A serine in a helix of Immunity protein 70, from Microbacteriaceae, sits where two loops of a nanobody (VHH) meet this target, with acidic side chains on one side of it and nonpolar ones on the other.

Target sequence (possibly one domain of the protein): MPSFRVGPISYTVGRADFLGSFFDTITVRLEDGSRGSRYPILASFYTAGELSSATAAIARDELRDVVDALSAFLPTDVVWDADDSTRRPPWGDEIAPSILTLADYHVTADGRRLHEVLDTALDASVRVQRPLRIA

Starting nanobody: QVQLQESGGGLVQPGGSLRLSCAASGSISSIKVEGWYRQAPGKQRELVAAITRRGRPIYADSVKGRFTISRDNAKNTVYLQMNSLKPEDTAVYYCTAFSLEYHKRYWGQGTQVTVSS

Folding the sequences together gives this model.
Amino acid sequence: MPSFRVGPISYTVGRADFLGSFFDTITVRLEDGSRGSRYPILASFYTAGELSSATAAIARDELRDVVDALSAFLPTDVVWDADDSTRRPPWGDEIAPSILTLADYHVTADGRRLHEVLDTALDASVRVQRPLRIA
Amino acid sequence: QVQLQESGGGLVQPGGSLRLSCAASGSISSIKVEGWYRQAPGKQRELVAAITRRGRPIYADSVKGRFTISRDNAKNTVYLQMNSLKPEDTAVYYCTAFSLEYHKRYWGQGTQVTVSS
């Protein structure tokens, strides 16, 4: 199961298809289906599985814009497969009433908002000057 | 609490224009994003356009190049300029806002837009 790692620090994420759904949602809803066209650093992080500490601050700026923009969408606008918009989540399609925007749809296996966990991991990468990895 | 007051809907011929307004009042300092959804009969409600607190516009593919969203911060009002209207734009248009402080999405009452010859 994927996690984010900064040196010895590990951040719980969840299933690989759940993590992929977050980035697919960005691509479809915010980038007109062209991955990285607006958020190249976040896209590179996902596709390469790694981000240097030198670019982590830029990724944080991109993530803030992503969170703002995804807040315009309803949680039901989530994307599970960028190539098939009719696909449903494999873990069920019920959405907790407390999830009010698409920005907050993705919740990690330990119950945290994915975008907050990623921001925390990016901040750690900047502070300790170590790469952020998907492990 | 946030209150949203919509105006500007109506009947227009294909190729025509309308301008929708959504005035926000109440606890508006916590609003993160404002925008417009629409719902045609028998269809699900869909995003039309939104504008973030930082001023970034977002458009559905079906309206790009024809609709423009803007904000007047002095009047706490969001506008949707709709040009080159088509019959498929016929729907009830709902203003929406998301408030961080109340962790709540607010909806206007809806305004009918009808594009017909």

Every structure and effect on binding here is a computed prediction, and none has been measured. Residues are numbered sequentially along each chain, not by an antibody scheme.

The serine is the target's S71, touched initially by the binder's CDR1 and CDR3. CDR2 faces the target's D65 and D68, while the binder's framework residues Y37 and L47 rest on the target's L74 and F73. Each design is made from the best so far, called the reference, and compared with it.

Q: What does V to F at position 33, in CDR1, do to the starting design?

A: Predicted affinity is lower. The binder's V33 fits against the target's S71 and A72, whereas with F33 the complex cannot be modelled reliably. An aromatic ring may be too large so close to the helix.

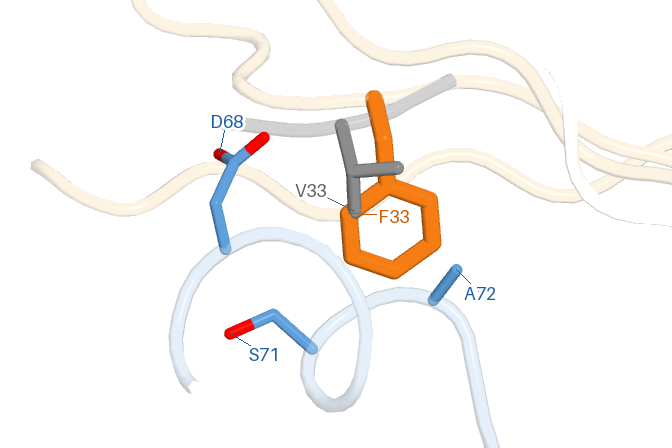
V to F at position 33 near target D68, S71 and A72, with the old side chain gray, the new one orange and target residues blue. Here and below, any dashes link polar atoms that lie close in one sampled model; the text goes by what most predictions agree on, which may be fewer bonds.

Q: How does R to H at position 105, in CDR3, fare?

A: It is predicted to impair binding. The binder's R105 hydrogen-bonds to the backbone of target S71 and lies against target L74. Histidine probably lacks that reach, though the design's placement is too uncertain to tell.

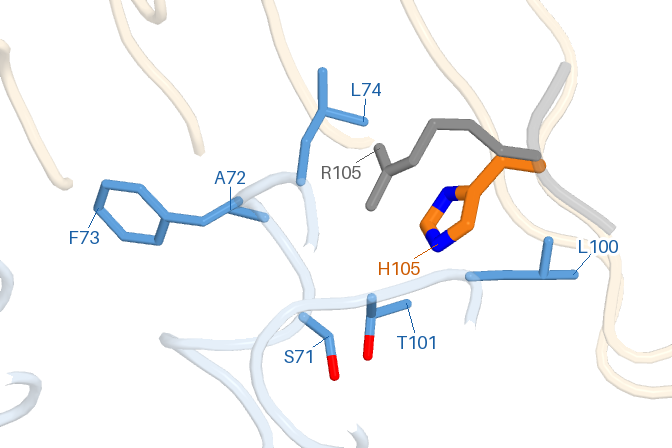
R to H at position 105, overlaid on the reference pose, near target S71 and L74.

Q: What follows from F to G at position 98, in CDR3?

A: A predicted loss. The binder's F98 covers the target's L100 and T101, and no dependable pose emerges without it. Glycine removes that nonpolar cover and may also loosen the loop.

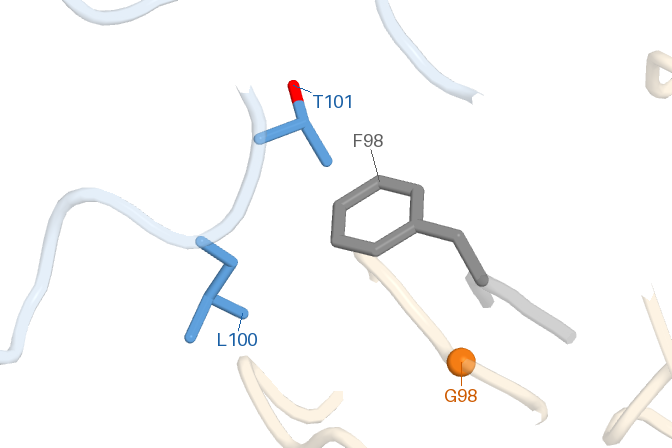
F to G at position 98 beside target L100 and T101.

Q: What about T to M at position 52, in CDR2, with H to F at position 103, in CDR3?

A: The pair is expected to hurt greatly. The binder's T52 rests on target D68, while its H103 touches target L100 and hydrogen-bonds to the backbone of target S98. Methionine needs more room and phenylalanine cannot make that bond, but with no trustworthy pose the blame cannot be divided.

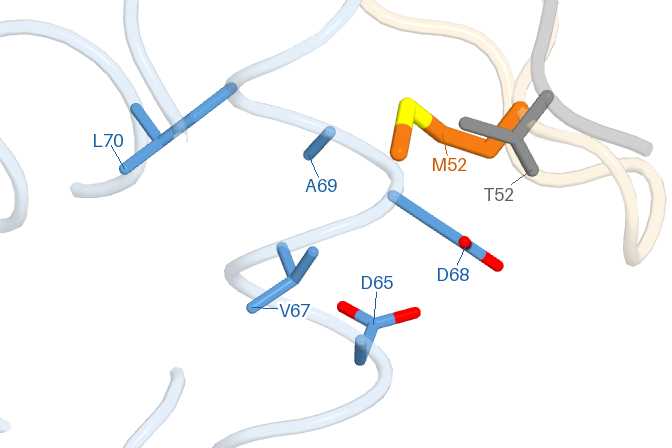
T to M at position 52, overlaid on the reference pose, near target D65, D68 and A69.

Q: How do V to L at position 33 and R to A at position 56, in CDR2, work together?

A: Predicted affinity is much lower. Leucine adds bulk beside target S71 and A72. Alanine gives up the binder R56's salt bridge to target D65, hydrogen bond to target Y39 and packing against target R38. Either could matter, and the resulting pose is uncertain.

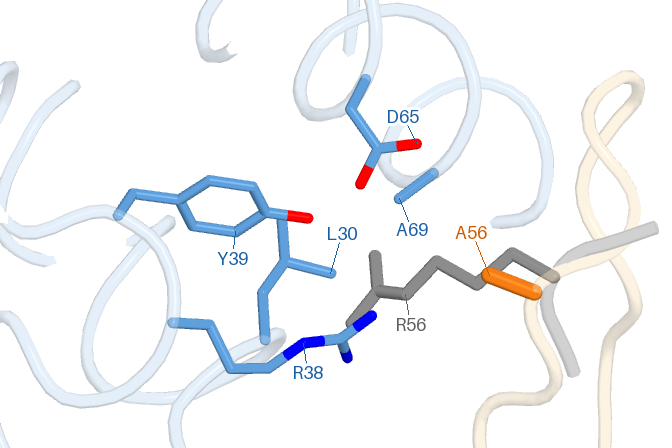
R to A at position 56 near target R38, Y39 and D65.

Q: What happens with L to R at position 100, in CDR3?

A: A large predicted gain, making this the reference. The binder's L100 has no consistent partner, but arginine lies along target V67, hydrogen-bonds to target S71 and forms a salt bridge with target D104. Its long stem and charged tip appear well matched to this mixed surface. Elsewhere, binder F98 gains contact with target S71 and binder R56 bonds to the backbone of target L30, while binder R105 leaves target L74.

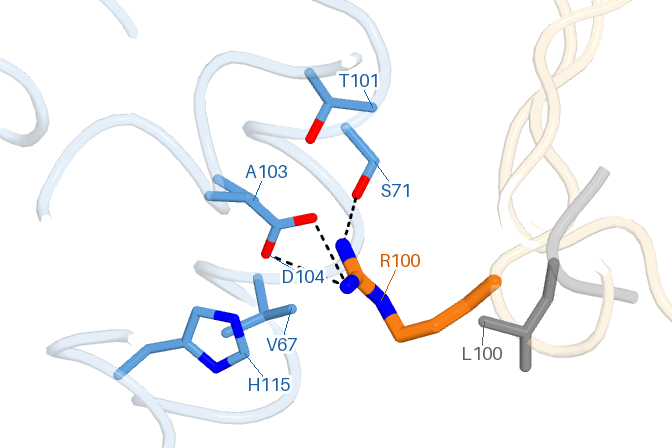
L to R at position 100 among target V67, S71 and D104.

Q: What is the effect of T to R at position 52?

A: It is predicted to be strongly deleterious. The binder's T52 sits against target D68 and A69, and arginine leaves the binding mode unresolved. Despite the acid nearby, there may be room only for a short side chain.

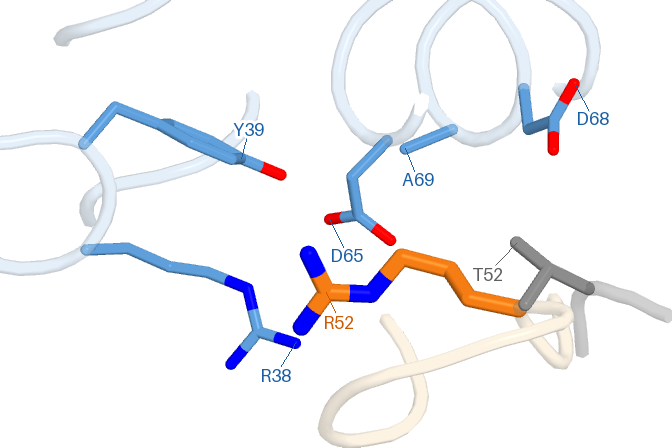
T to R at position 52, overlaid on the reference pose, near target D65, D68 and A69.

Q: What comes of R to N at position 100 with K to M at position 104, both in CDR3?

A: Predicted affinity is lower. The binder's N100 keeps none of the arginine's contacts with target V67, S71 and D104. At binder position 104, lysine and methionine alike only graze target L100, so losing the arginine is the likelier cause.

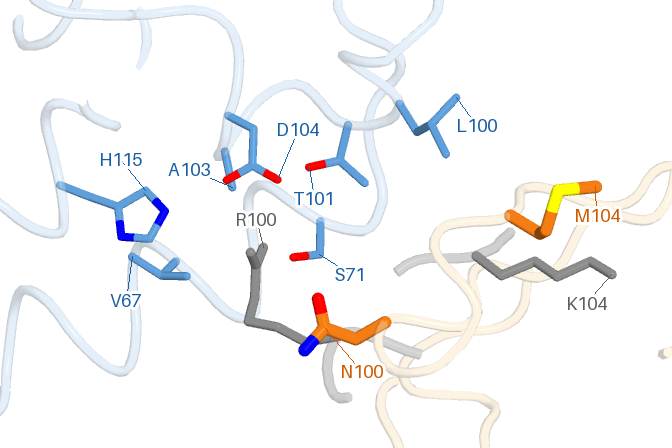
R to N at position 100 and K to M at position 104 near target V67, S71, L100 and D104.

Q: And H to N at position 103 with K to A at position 104?

A: These replacements are predicted to improve binding, and both enter the reference. The binder's N103 retains the hydrogen bond to the backbone of target S98 but no longer packs against target L100. Its A104, like the lysine, just brushes that leucine. The contacts do not explain the gain or show which replacement supplies it.

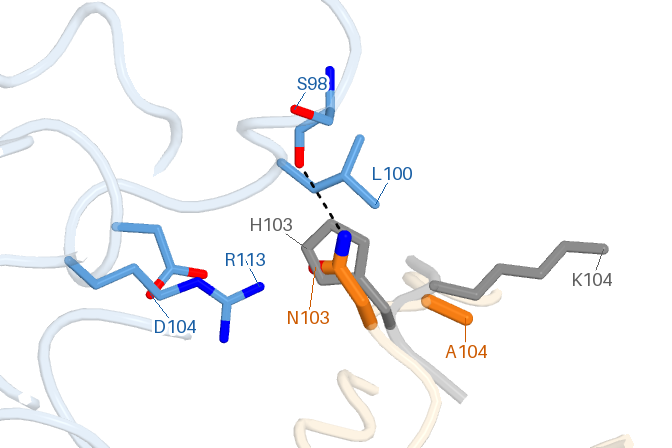
H to N at position 103 and K to A at position 104 near target S98 and L100.

Q: How does R to I at position 56 compare?

A: It is expected to hurt. The binder's R56 packs against target R38 and hydrogen-bonds to target Y39 and the backbone of target L30. Isoleucine only skims target R38 and D65. In this setting, removing the like-charge pairing with R38 apparently does not repay the lost contacts.

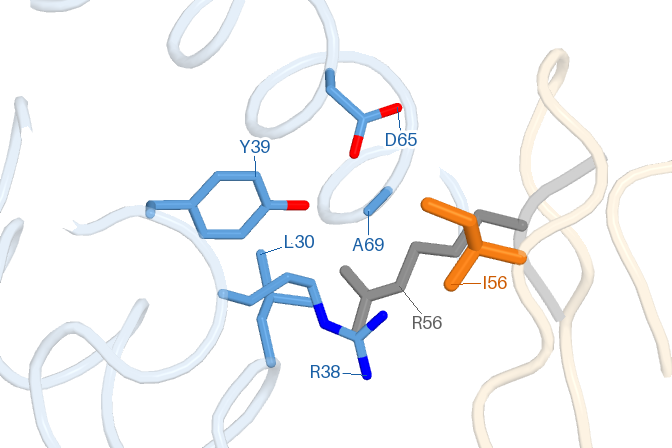
R to I at position 56 near target L30, R38, Y39 and D65.

Q: What results from F to K at position 98 with N to D at position 103?

A: A large predicted loss. The binder's K98 hardly reaches target S71 and T101, where the ring packs well, and its D103 loses the bond to target S98. Aspartate, unlike asparagine, normally cannot donate a side-chain hydrogen bond. Binder V33 also comes away from the helix, and binder R100 loses its bond to target S71. New contacts with target D68 and L74 do not appear to compensate.

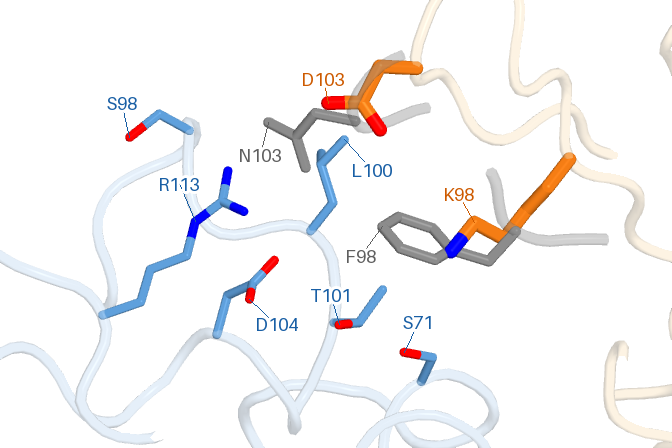
F to K at position 98 and N to D at position 103 near target S71, S98 and T101.

Q: What does K to T at position 32, in CDR1, do?

A: It is predicted to be beneficial and is carried forward. The binder's K32 scarcely meets target D68 in the reference, whereas threonine settles against it, and binder F98 regains target L100. A compact fit seems more useful here than an opposite charge that forms no salt bridge.

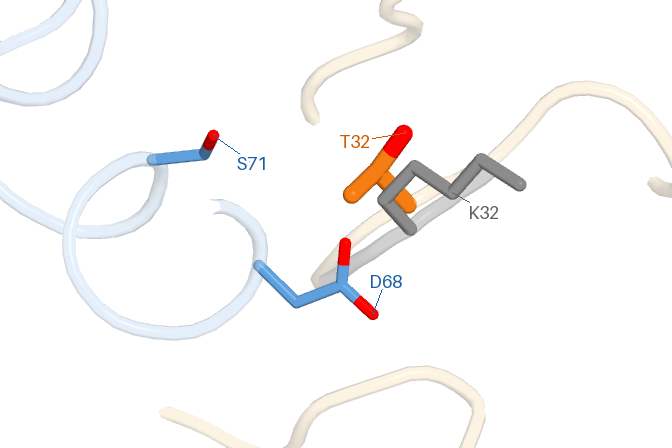
K to T at position 32 beside target D68 and S71.

Q: How does N to F at position 103 fare?

A: Predicted affinity is far lower. The binder's F103 lies against target L100, D104 and R113 but forfeits the hydrogen bond to target S98. That bond may be worth more than the added packing, and the ring may disturb the charged residues it touches.

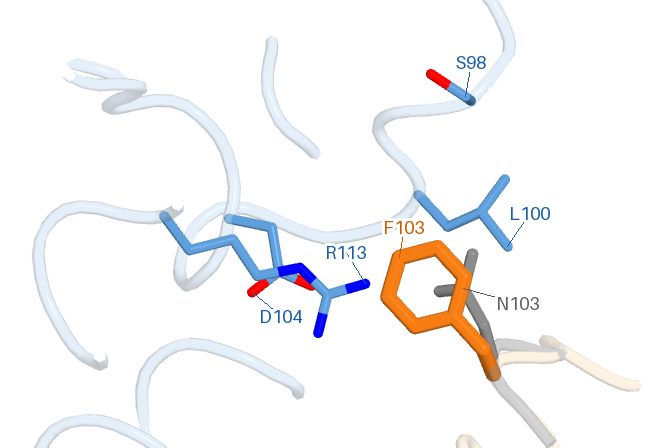
N to F at position 103 among target S98, L100, D104 and R113.

Q: What about T to Y at position 32?

A: It is predicted to impair binding. The binder's Y32 hydrogen-bonds to target D68 and packs against D68 and S71, with further contacts appearing at target D65 and L74. However, binder T52 loses target A69, binder R56 loses target L30, and binder F98 loses target S71. The ring plausibly makes its contacts at its neighbours' expense.

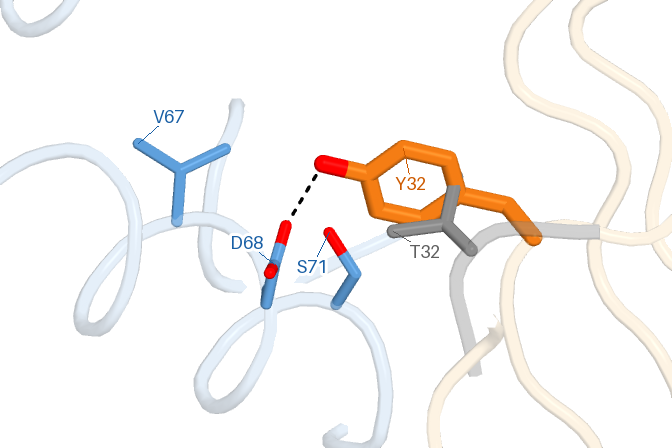
T to Y at position 32 near target V67, D68 and S71.

Q: What follows from V to D at position 33 with I to T at position 58, in CDR2?

A: The combination is expected to hurt badly. The binder's V33 covers target S71 and A72, and its I58 covers target A69 and F73. Both replacements put polar groups on a largely nonpolar patch, a possible reason why no convincing pose is found. Their separate effects are unknown.

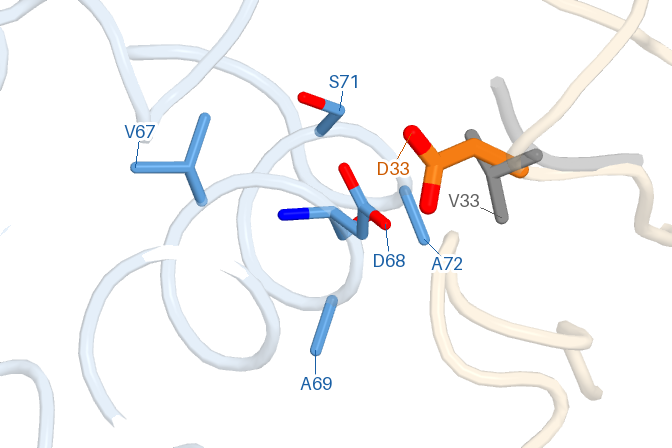
V to D at position 33, overlaid on the reference pose, near target D68, S71 and A72.

Q: What happens with R to E at position 105?

A: This is predicted to be highly deleterious. The bond from binder R105 to the backbone of target S71 disappears, and the nanobody docks differently, with its E105 bonding to target S52. Glutamate cannot stand in for arginine as a hydrogen-bond donor, which may explain the move.

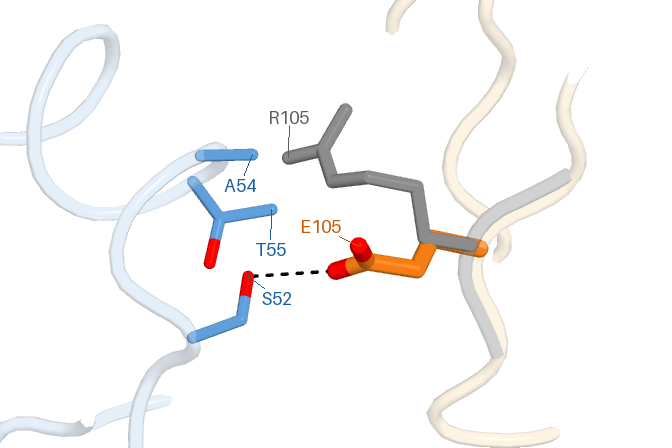
R to E at position 105 near target S52, A54 and T55, with the reference binder overlaid on this design's pose.

Q: And R to V at position 105?

A: Predicted affinity falls sharply, and the model cannot place the nanobody with confidence. Valine has no side-chain donor for the backbone of target S71. Together with histidine and glutamate, it suggests that this position needs both length and a donor.

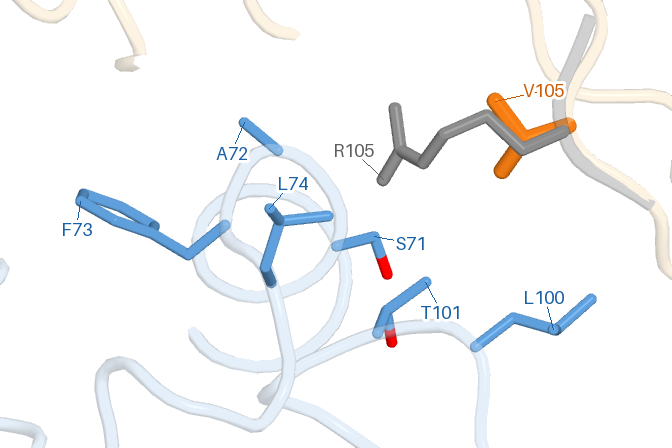
R to V at position 105, overlaid on the reference pose, near target S71 and L74.

Q: What comes of R to I at position 56 with P to L at position 57, both in CDR2?

A: A predicted gain, and both replacements are kept. The binder's I56 gives up the arginine's hydrogen bonds and its like-charge contact with target R38. It packs against target D65, whose salt bridge passes to binder R54. The binder's L57 lightly touches target R38, where proline has no lasting contact. Since isoleucine alone is predicted to hurt, removing the proline may let the loop accommodate it. Leucine is not tested alone, however, and the reference has since acquired T32.

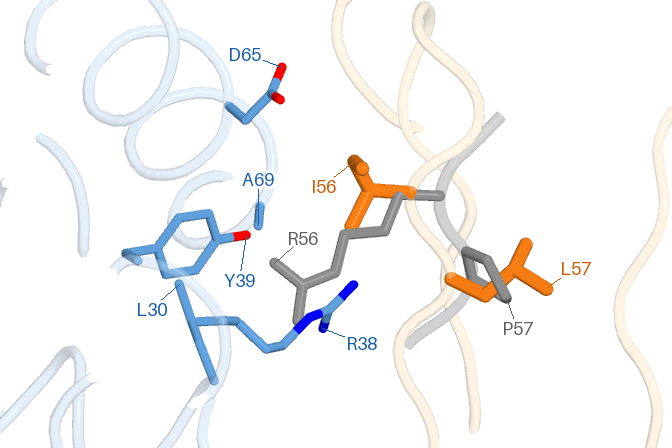
R to I at position 56 and P to L at position 57 near target R38, Y39 and D65.

This last design is the best overall, with a confidently modelled interface and much higher predicted affinity than the start. It carries T32, I56, L57, R100, N103 and A104.

Final nanobody: QVQLQESGGGLVQPGGSLRLSCAASGSISSITVEGWYRQAPGKQRELVAAITRRGILIYADSVKGRFTISRDNAKNTVYLQMNSLKPEDTAVYYCTAFSREYNARYWGQGTQVTVSS

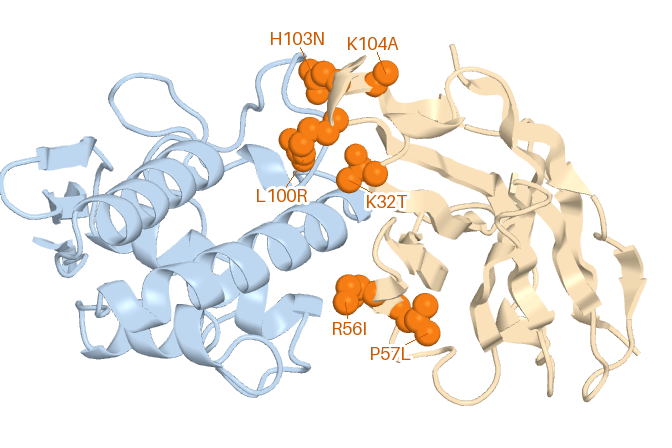
The final complex, with the target pale blue, the binder pale orange and side chains that differ from the start as orange spheres.

The predictions favor close packing along the target helix around S71, with compact binder residues at positions 32, 33 and 52 and nonpolar I58 over target A69 and F73. The binder's Y37 and L47, never varied, continue that contact across target A72 to L74. Its R53 and R54, also unvaried, finish paired with target D68 and D65. Isoleucine at binder position 56 is favored only in the design that also has L57.

In CDR3, the predictions favor an aromatic ring at position 98 over target L100 and T101, and arginine at 100 reaching target S71 and D104. They also favor a modest-sized donor at 103 for the backbone of target S98, and arginine at 105 for the backbone of target S71. They argue against bulk beside the helix, polar groups on its nonpolar patch, and trading those backbone hydrogen bonds for extra packing.